# Tuning a nanobody against the toxin RelE

The starting design was a 116-residue nanobody, modelled against a mostly helical face of the addiction module toxin RelE from the Parcubacteria group. All structures were computed, and each effect was judged by comparing predicted interfaces rather than by experiment.

Target sequence: MTLWHIEFSEEAENDVESLDKAIRKRVFNTLERLETHFDDMVPMPLGGLWKGFFKLRVGDWRIIHKVRTIENVLMIHYIDRGDKIYKRKK

Starting nanobody: QVQLVESGGGLVQPRGSLRLSCAASGFTDHIFRESWYRQAPGKEREMVSTIFYFSGRTNYSDSVKGRFTISRDNAKNTVYLHMNSLKPEDTAVYYCNALTGGGSPWGQGTQVTVSS

Computed backbone of the complex, before any changes:
């Protein structure tokens, strides 16, 4: 079992800060599950301009992340509503 | 913003015990995870232990498993590191870190010295 470690980008930090409390808790529960069960989860890769990134769904919200395999880091890039997330600057 | 203040470091004999504290203040409800790190002279900072804010789940580096215990007192917004069976190689400055929505603040560090 590989030990994975979540980090937040500056943008993801700001996204987390702006979430209401109920959504933030759900996002955090999903992120903890990602960190602890990453090897067991089915990846959802993105294509096009987002090639190399992955997503998780939390209700109407999406978490965009990238895997840094050498460091065993799961970098959280963005957390936003699904209709807005792909308009963010990569 | 979250501010972190460590305390409880000191000089201790081998096989002794210490309890470090990390008091958090400010807007603490967007903390995802709190962690202890340490840095020995001439070495890079390394993770020691982590606790998740909501679940209370914990993780430990292999070098401290079975000897150190991380815990959280929600009433005091304080994370503890209970260090037992201390060894000279545990000598380091110990730092508290939080991963939060507003940033990833660090405390100032607290020195732990285990006499050889």
């Amino acid at each position: 079992m590989t030990l994975w470690h979540i980090e937040f980008s500056e943008e993801a930090e700001n996204d987390v800060e702006s979430l209401d409390k109920a959504i933030r808790k759900r996002v955090f529960n999903t992120l903890e599950r990602l960190e602890t069960h990453f090897d067991d989860m089915v990846p959802m890769p993105l294509g096009g301009l987002w090639k190399g990134f992955f997503k998780l769904r939390v209700g109407d919200w999406r978490i965009i992340h990238k895997v840094r395999t050498i460091e065993n880091v799961l970098m959280i890039h963005y957390i936003d509503r699904g209709d807005k997330i792909y308009k963010r600057k990569k | 913003q979250v501010q972190l203040v460590e305390s409880g470091g000191g000089l201790v004999q081998p096989r002794g015990s210490l309890r470090l504290s990390c008091a958090a203040s400010g807007f603490t409800d967007h903390i995802f995870r709190e962690s202890w790190y340490r840095q020995a002279p001439g070495k890079e900072r390394e993770m020691v232990s982590t606790i998740f804010y909501f679940s209370g789940r914990t993780n430990y580096s292999d070098s401290v498993k079975g000897r150190f215990t991380i815990s959280r007192d929600n009433a005091k917004n304080t994370v503890y590191l209970h260090m037992n069976s201390l060894k000279p190689e545990d000598t380091a400055v110990y730092y508290c870190n939080a991963l939060t929505g507003g940033g990833s603040p660090w405390g100032q560090g607290t020195q732990v010295t285990v006499s050889s």

Residues are numbered sequentially along each chain, not by an antibody scheme. The nanobody's Phe32 (CDR1) and Leu99 (CDR3) covered target Ile6 and Phe8, with Phe32 also reaching Phe28, Leu31 and Glu32. CDR2 lay along the target helix from Lys25 to Thr36, while the binder's Asp29 and Arg33 formed salt bridges with target Arg24 and Glu35, respectively.

Each variant was made from, and compared with, the best design so far, called the current lead.

## 1. Position 32

Changing phenylalanine 32 to tyrosine was predicted to be very harmful. This CDR1 ring had rested against target Ile6, Phe8, Phe28, Leu31 and Glu32, but the variant could not be placed reliably. The largely nonpolar site may have lacked room or a partner for the hydroxyl.

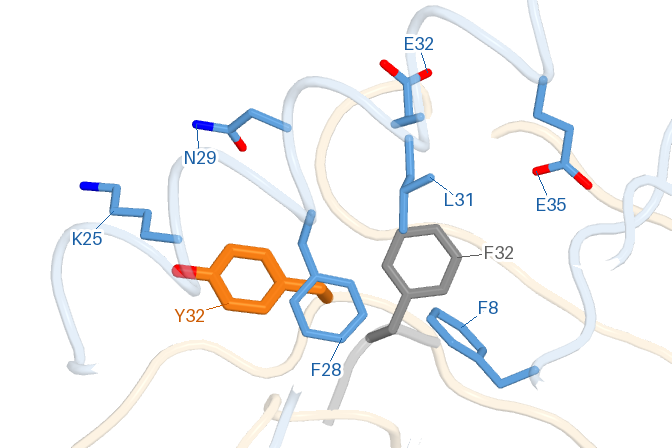
Phenylalanine 32 to tyrosine near target Phe8, Phe28, Leu31 and Glu32, with the old side chain gray, the new one orange and target residues blue. Throughout, dashed lines are the polar contacts of just the one model drawn; the text goes by what most predictions agree on, which may be fewer bonds.

## 2. Position 33

Arginine 33 to asparagine was also predicted to do great harm. The CDR1 arginine had hydrogen-bonded to target His5 and the Ile6 backbone, besides pairing with Glu35. Asparagine, short and uncharged, made no lasting contact and presumably could not span these partners. Binder Phe54 also lost touch with target Phe28.

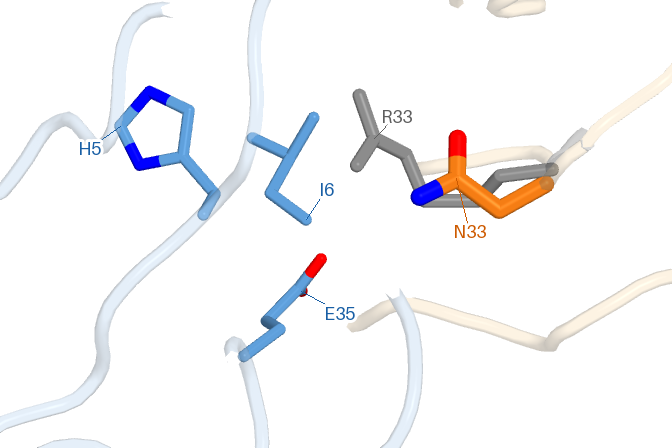
Arginine 33 to asparagine, with target His5, Ile6 and Glu35.

## 3. Position 31

Isoleucine 31 to tryptophan appeared harmless in the prediction. Both side chains only grazed target Phe28, so the added bulk in CDR1 probably lay outside the interface. New contacts elsewhere, including a salt bridge from binder Arg57 to target Glu32, brought no net gain, and the change was not kept.

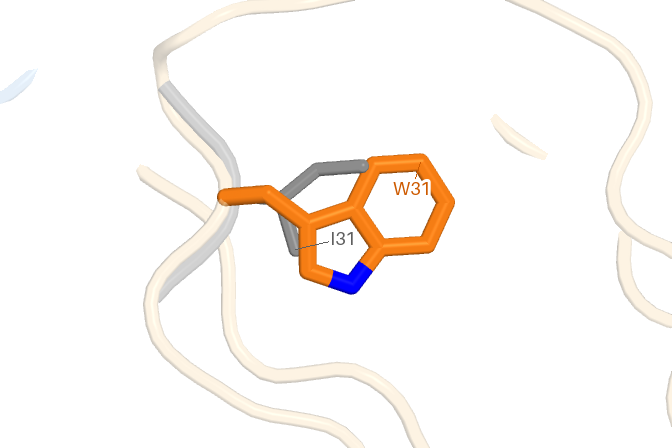
Isoleucine 31 to tryptophan, with no target residue near enough to draw.

## 4. Position 55

A large predicted penalty followed the change of serine 55 to arginine. The CDR2 serine had hydrogen-bonded to target Glu32, whereas the variant found no dependable binding arrangement. Although arginine can pair with glutamate, it may have been too long here.

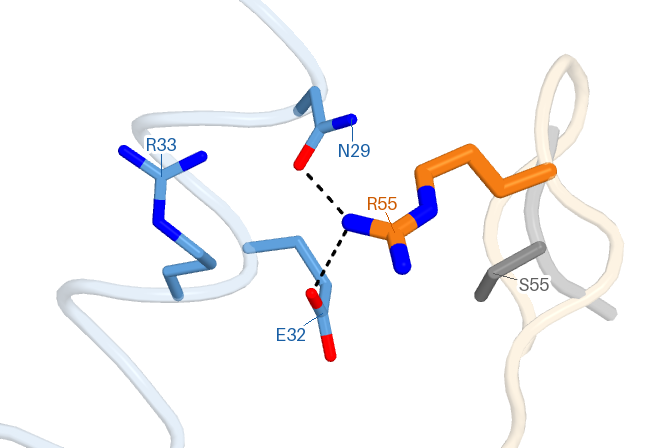
Serine 55 to arginine, with target Asn29, Glu32 and Arg33.

## 5. Position 57

Arginine 57 to tyrosine was predicted to be neutral. A hydrogen bond from CDR2 to target Thr36 gave way to ring packing on the same residue, apparently an even trade. The starting design remained the current lead.

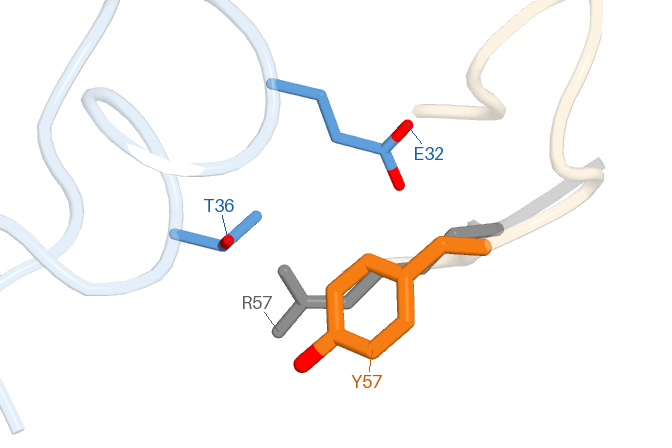
Arginine 57 to tyrosine, with target Glu32 and Thr36.

## 6. Position 99

Leucine 99 to phenylalanine was predicted to be severely harmful. Leucine had fitted against target Ile6 and Phe8, but with the ring in CDR3 the complex became uncertain. Both residues are hydrophobic, so size or shape was the likelier problem.

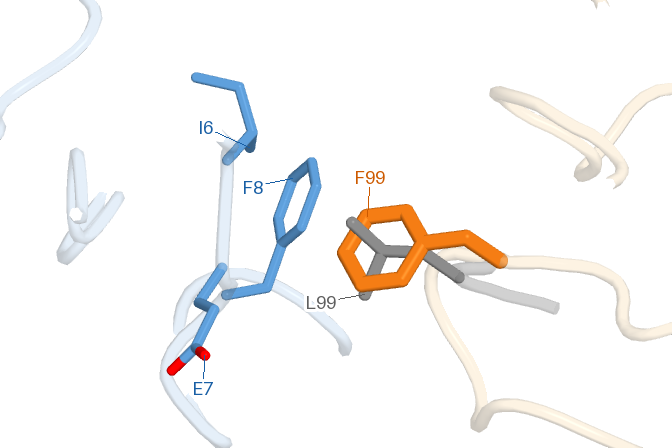
Leucine 99 to phenylalanine, with target Ile6, Glu7 and Phe8.

## 7. Position 52

The prediction for phenylalanine 52 to arginine was strongly harmful. The CDR2 ring had lain across target Glu32, Glu35 and Thr36, and no convincing complex emerged without it. Despite the nearby acids, a flat packing surface seemed to matter more than positive charge.

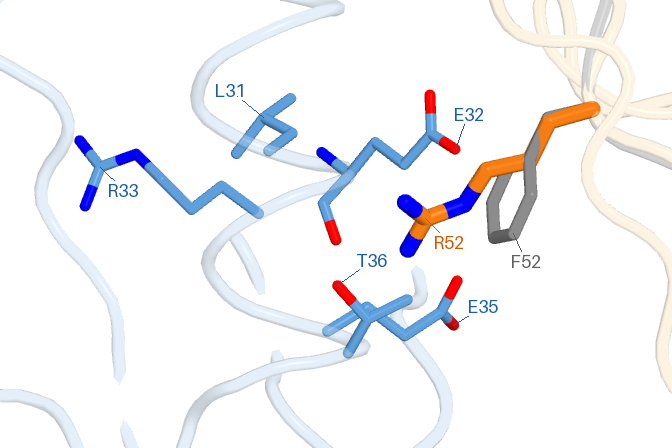
Phenylalanine 52 to arginine, with the variant overlaid on the earlier pose beside target Glu32, Glu35 and Thr36.

## 8. Position 30

Histidine 30 to leucine was predicted to be helpful. Histidine had leaned on target Arg24, while leucine touched Glu17 as well. Charged side chains have nonpolar stems, which this CDR1 leucine plausibly covered better. The variant became the current lead.

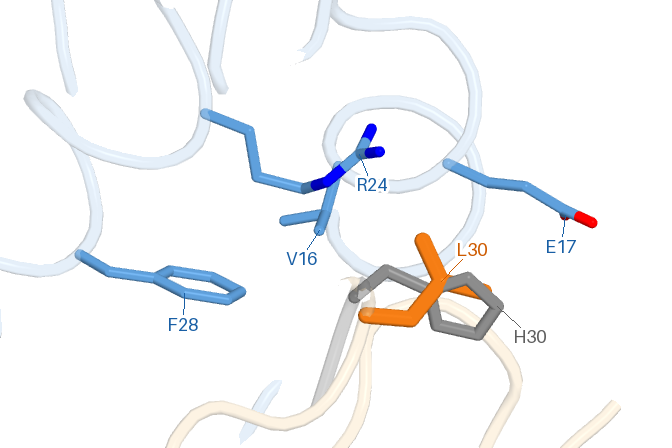
Histidine 30 to leucine, with target Val16, Glu17, Arg24 and Phe28.

## 9. Position 30

Leucine 30 to glutamine was predicted to be harmful. Glutamine still touched target Glu17 and Arg24 and hydrogen-bonded to the Glu17 backbone. CDR3 also gained hydrogen bonds to target Glu13, though binder Phe52 lost Thr36. The extra bonds evidently did not compensate, suggesting that this position suited a nonpolar residue. Leucine stayed.

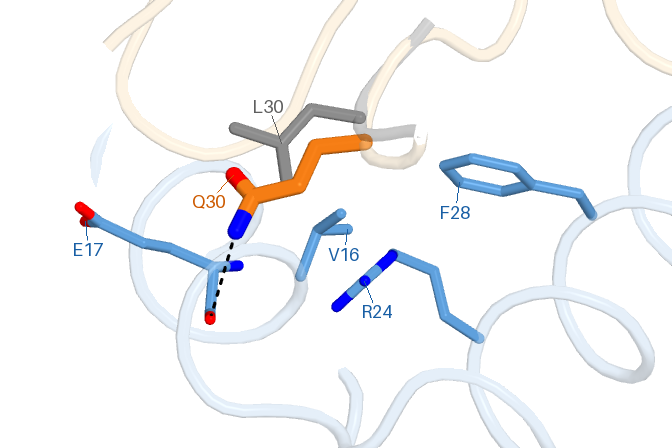
Leucine 30 to glutamine, with target Val16, Glu17, Arg24 and Phe28.

## 10. Position 32

Phenylalanine 32 to glycine was predicted to be harmless. The ring's broad packing dwindled to a faint touch on target Phe28, while binder Arg33, Met47 and Leu99 gained packing on target Glu35, Leu3 and Glu7, respectively. These gains may have offset the loss, but the contacts do not fully explain the result. The position tolerated an empty space better than the tyrosine tried earlier, and Phe32 was retained.

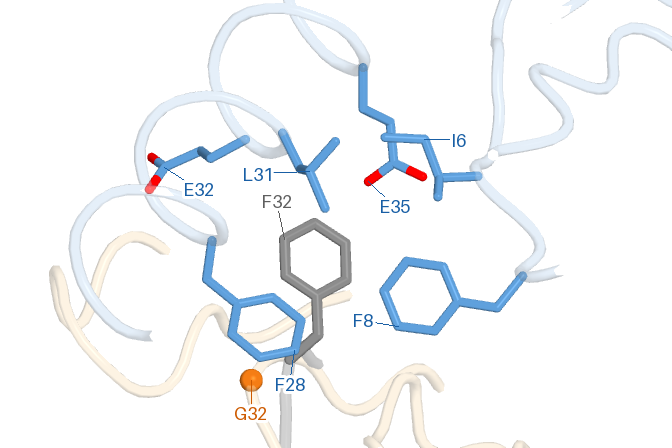
Phenylalanine 32 to glycine, with target Ile6, Phe8, Phe28, Leu31 and Glu32.

## 11. Position 104

Serine 104 to alanine had essentially no predicted effect. Either residue merely brushed target Glu13, so this CDR3 hydroxyl seemed to contribute little. The current lead was unchanged.

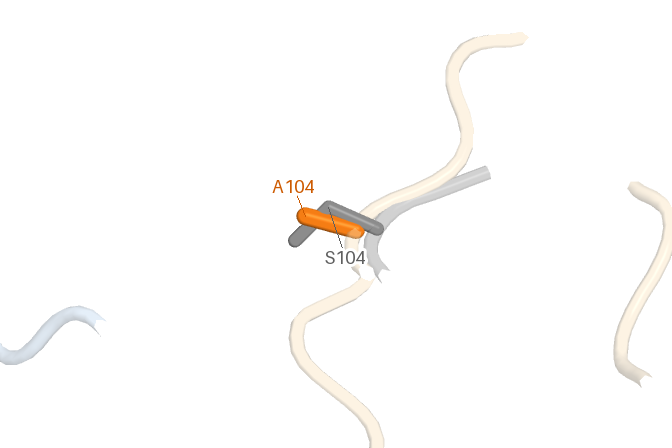
Serine 104 to alanine, with no target residue within drawing range.

## 12. Positions 29 and 99

Together, aspartate 29 to tyrosine and leucine 99 to tyrosine were predicted to be very harmful. The nanobody sat differently on the target. Asp29 had touched target Lys21 and formed a salt bridge and backbone hydrogen bond with Arg24, but Tyr29 only skimmed Glu32. Position 99 left target Ile6 and Phe8 to pack and hydrogen-bond with Val16 and Arg24. This pair could not show which change was responsible.

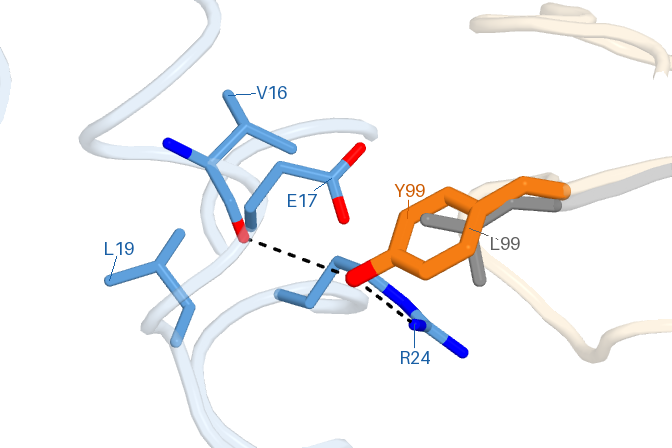
Leucine 99 to tyrosine near target Val16, Glu17 and Arg24, with the old binder overlaid on the new pose.

## 13. Position 29

On its own, aspartate 29 to tyrosine was predicted to be very harmful too. Tyrosine gave up target Lys21 and Arg24 to rest on Glu17, which also gained a backbone hydrogen bond with binder Leu30. Removing an acid from beside these basic residues was the likely cost. This change sufficed for a large loss, leaving the effect of Tyr99 unresolved.

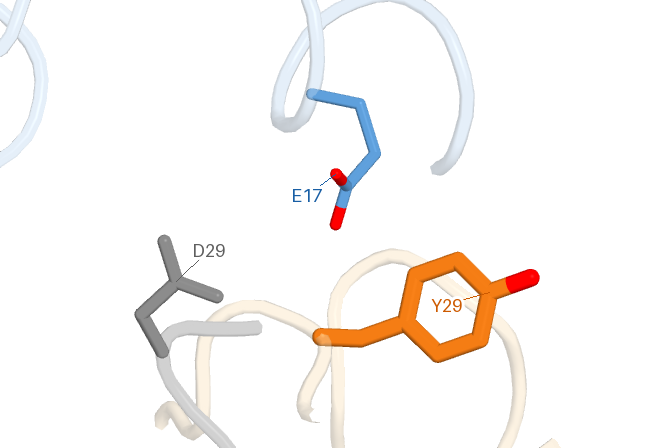
Aspartate 29 to tyrosine near target Glu17, with the old binder overlaid on the new pose.

## 14. Positions 52 and 102

Combining phenylalanine 52 to tyrosine with glycine 102 to arginine was predicted to be very helpful. Tyr52 preserved the ring's packing on target Glu32, Glu35 and Thr36 and added a hydrogen bond to Glu35. In CDR3, where glycine had scarcely reached target Glu13, Arg102 packed against Glu17 and formed a salt bridge with it. Binder Arg33 also gained packing on Glu35, and Gly103 a backbone hydrogen bond to Glu13.

Both changes offered partners to target acids, but neither was tried alone, so the credit could not be divided. Both entered the current lead.

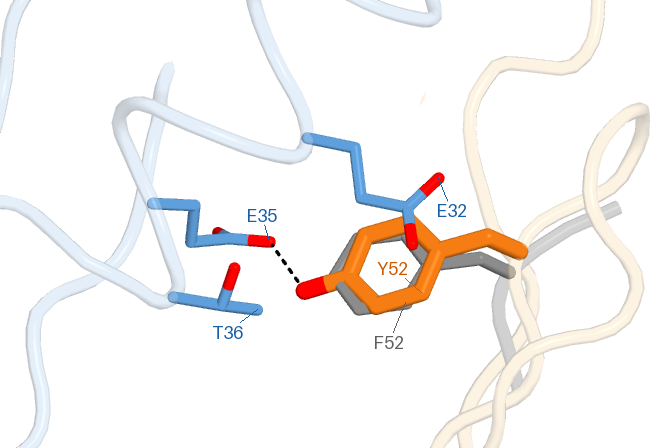
Phenylalanine 52 to tyrosine, with target Glu32, Glu35 and Thr36.

## 15. Position 54

Phenylalanine 54 to valine was predicted to help. The smaller CDR2 residue still packed against target Lys25 and Phe28, although binder Asp29 lost its salt bridge to Arg24. Valine may have fitted the helix more comfortably, but the contacts do not establish why. This variant took over as the current lead.

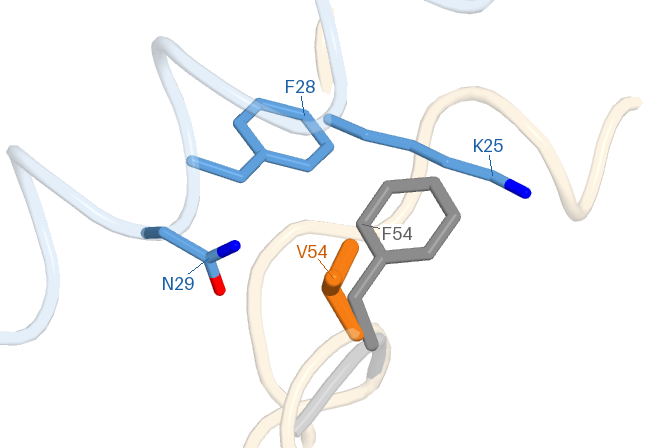
Phenylalanine 54 to valine, with target Lys25, Phe28 and Asn29.

## 16. Positions 55 and 99

Serine 55 to isoleucine, made with leucine 99 to valine, was predicted to be highly harmful. Ile55 traded the hydrogen bond to target Glu32 for packing on Asn29, and the shorter Val99 kept Phe8 but lost Ile6. Either loss could have mattered, and both changes were dropped.

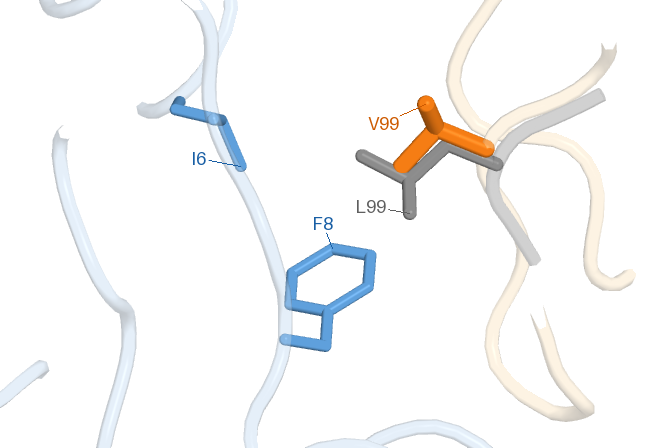
Leucine 99 to valine, with target Ile6 and Phe8.

## 17. Position 103

Marked harm was predicted for glycine 103 to isoleucine. The backbone hydrogen bond to target Glu13 vanished, and isoleucine made no consistent contact. Binder Arg102 and Arg57 also lost packing on target Glu17 and Glu32, respectively. A branched side chain may have prevented a CDR3 conformation that glycine allowed.

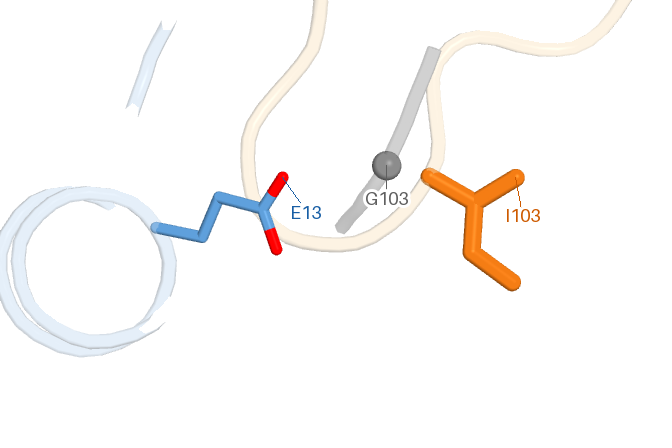
Glycine 103 to isoleucine, with target Glu13.

## The resulting design

The best design was variant 15, carrying Leu30, Tyr52, Val54 and Arg102. Its interface was modelled with confidence and predicted to be much better than the original.

Final nanobody: QVQLVESGGGLVQPRGSLRLSCAASGFTDLIFRESWYRQAPGKEREMVSTIYYVSGRTNYSDSVKGRFTISRDNAKNTVYLHMNSLKPEDTAVYYCNALTGRGSPWGQGTQVTVSS

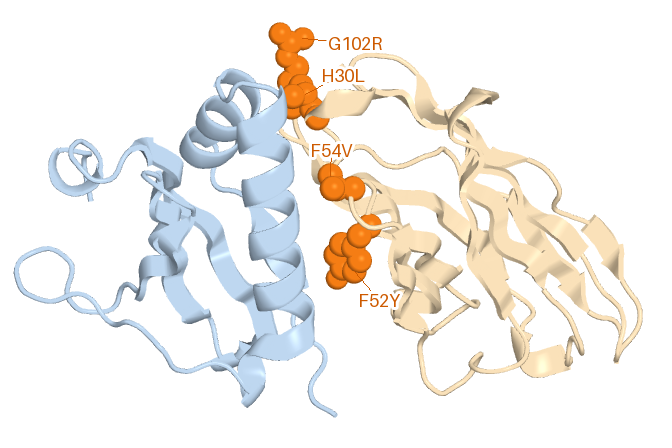
The final complex, with the target pale blue, the binder pale orange and side chains that differ from the start as orange spheres.

## What this target wants

The predictions favored a nonpolar center with polar partners around it. Binder Leu99 and Phe32 covered target Ile6 and Phe8, although glycine could replace Phe32. Modest hydrophobic residues suited the flanks: leucine at 30 against target Glu17 and Arg24, and valine at 54 against Lys25 and Phe28.

The target's acids were best met by Arg33 and an aromatic ring at 52 (Glu35), a small hydrogen-bonding residue at 55 (Glu32) and glycine's backbone at 103 (Glu13). Tyr52 and Arg102, the latter bridging to Glu17, were favored as a pair. An acid suited position 29, which finally paired with target Lys21. Positions 31, 57 and 104 tolerated the changes tried.

The predictions argued against tyrosine at 29 or 32, glutamine at 30, asparagine at 33, phenylalanine at 99 and isoleucine at 103. They also disfavored arginine at 52 or 55, where a nearby opposite charge was not enough.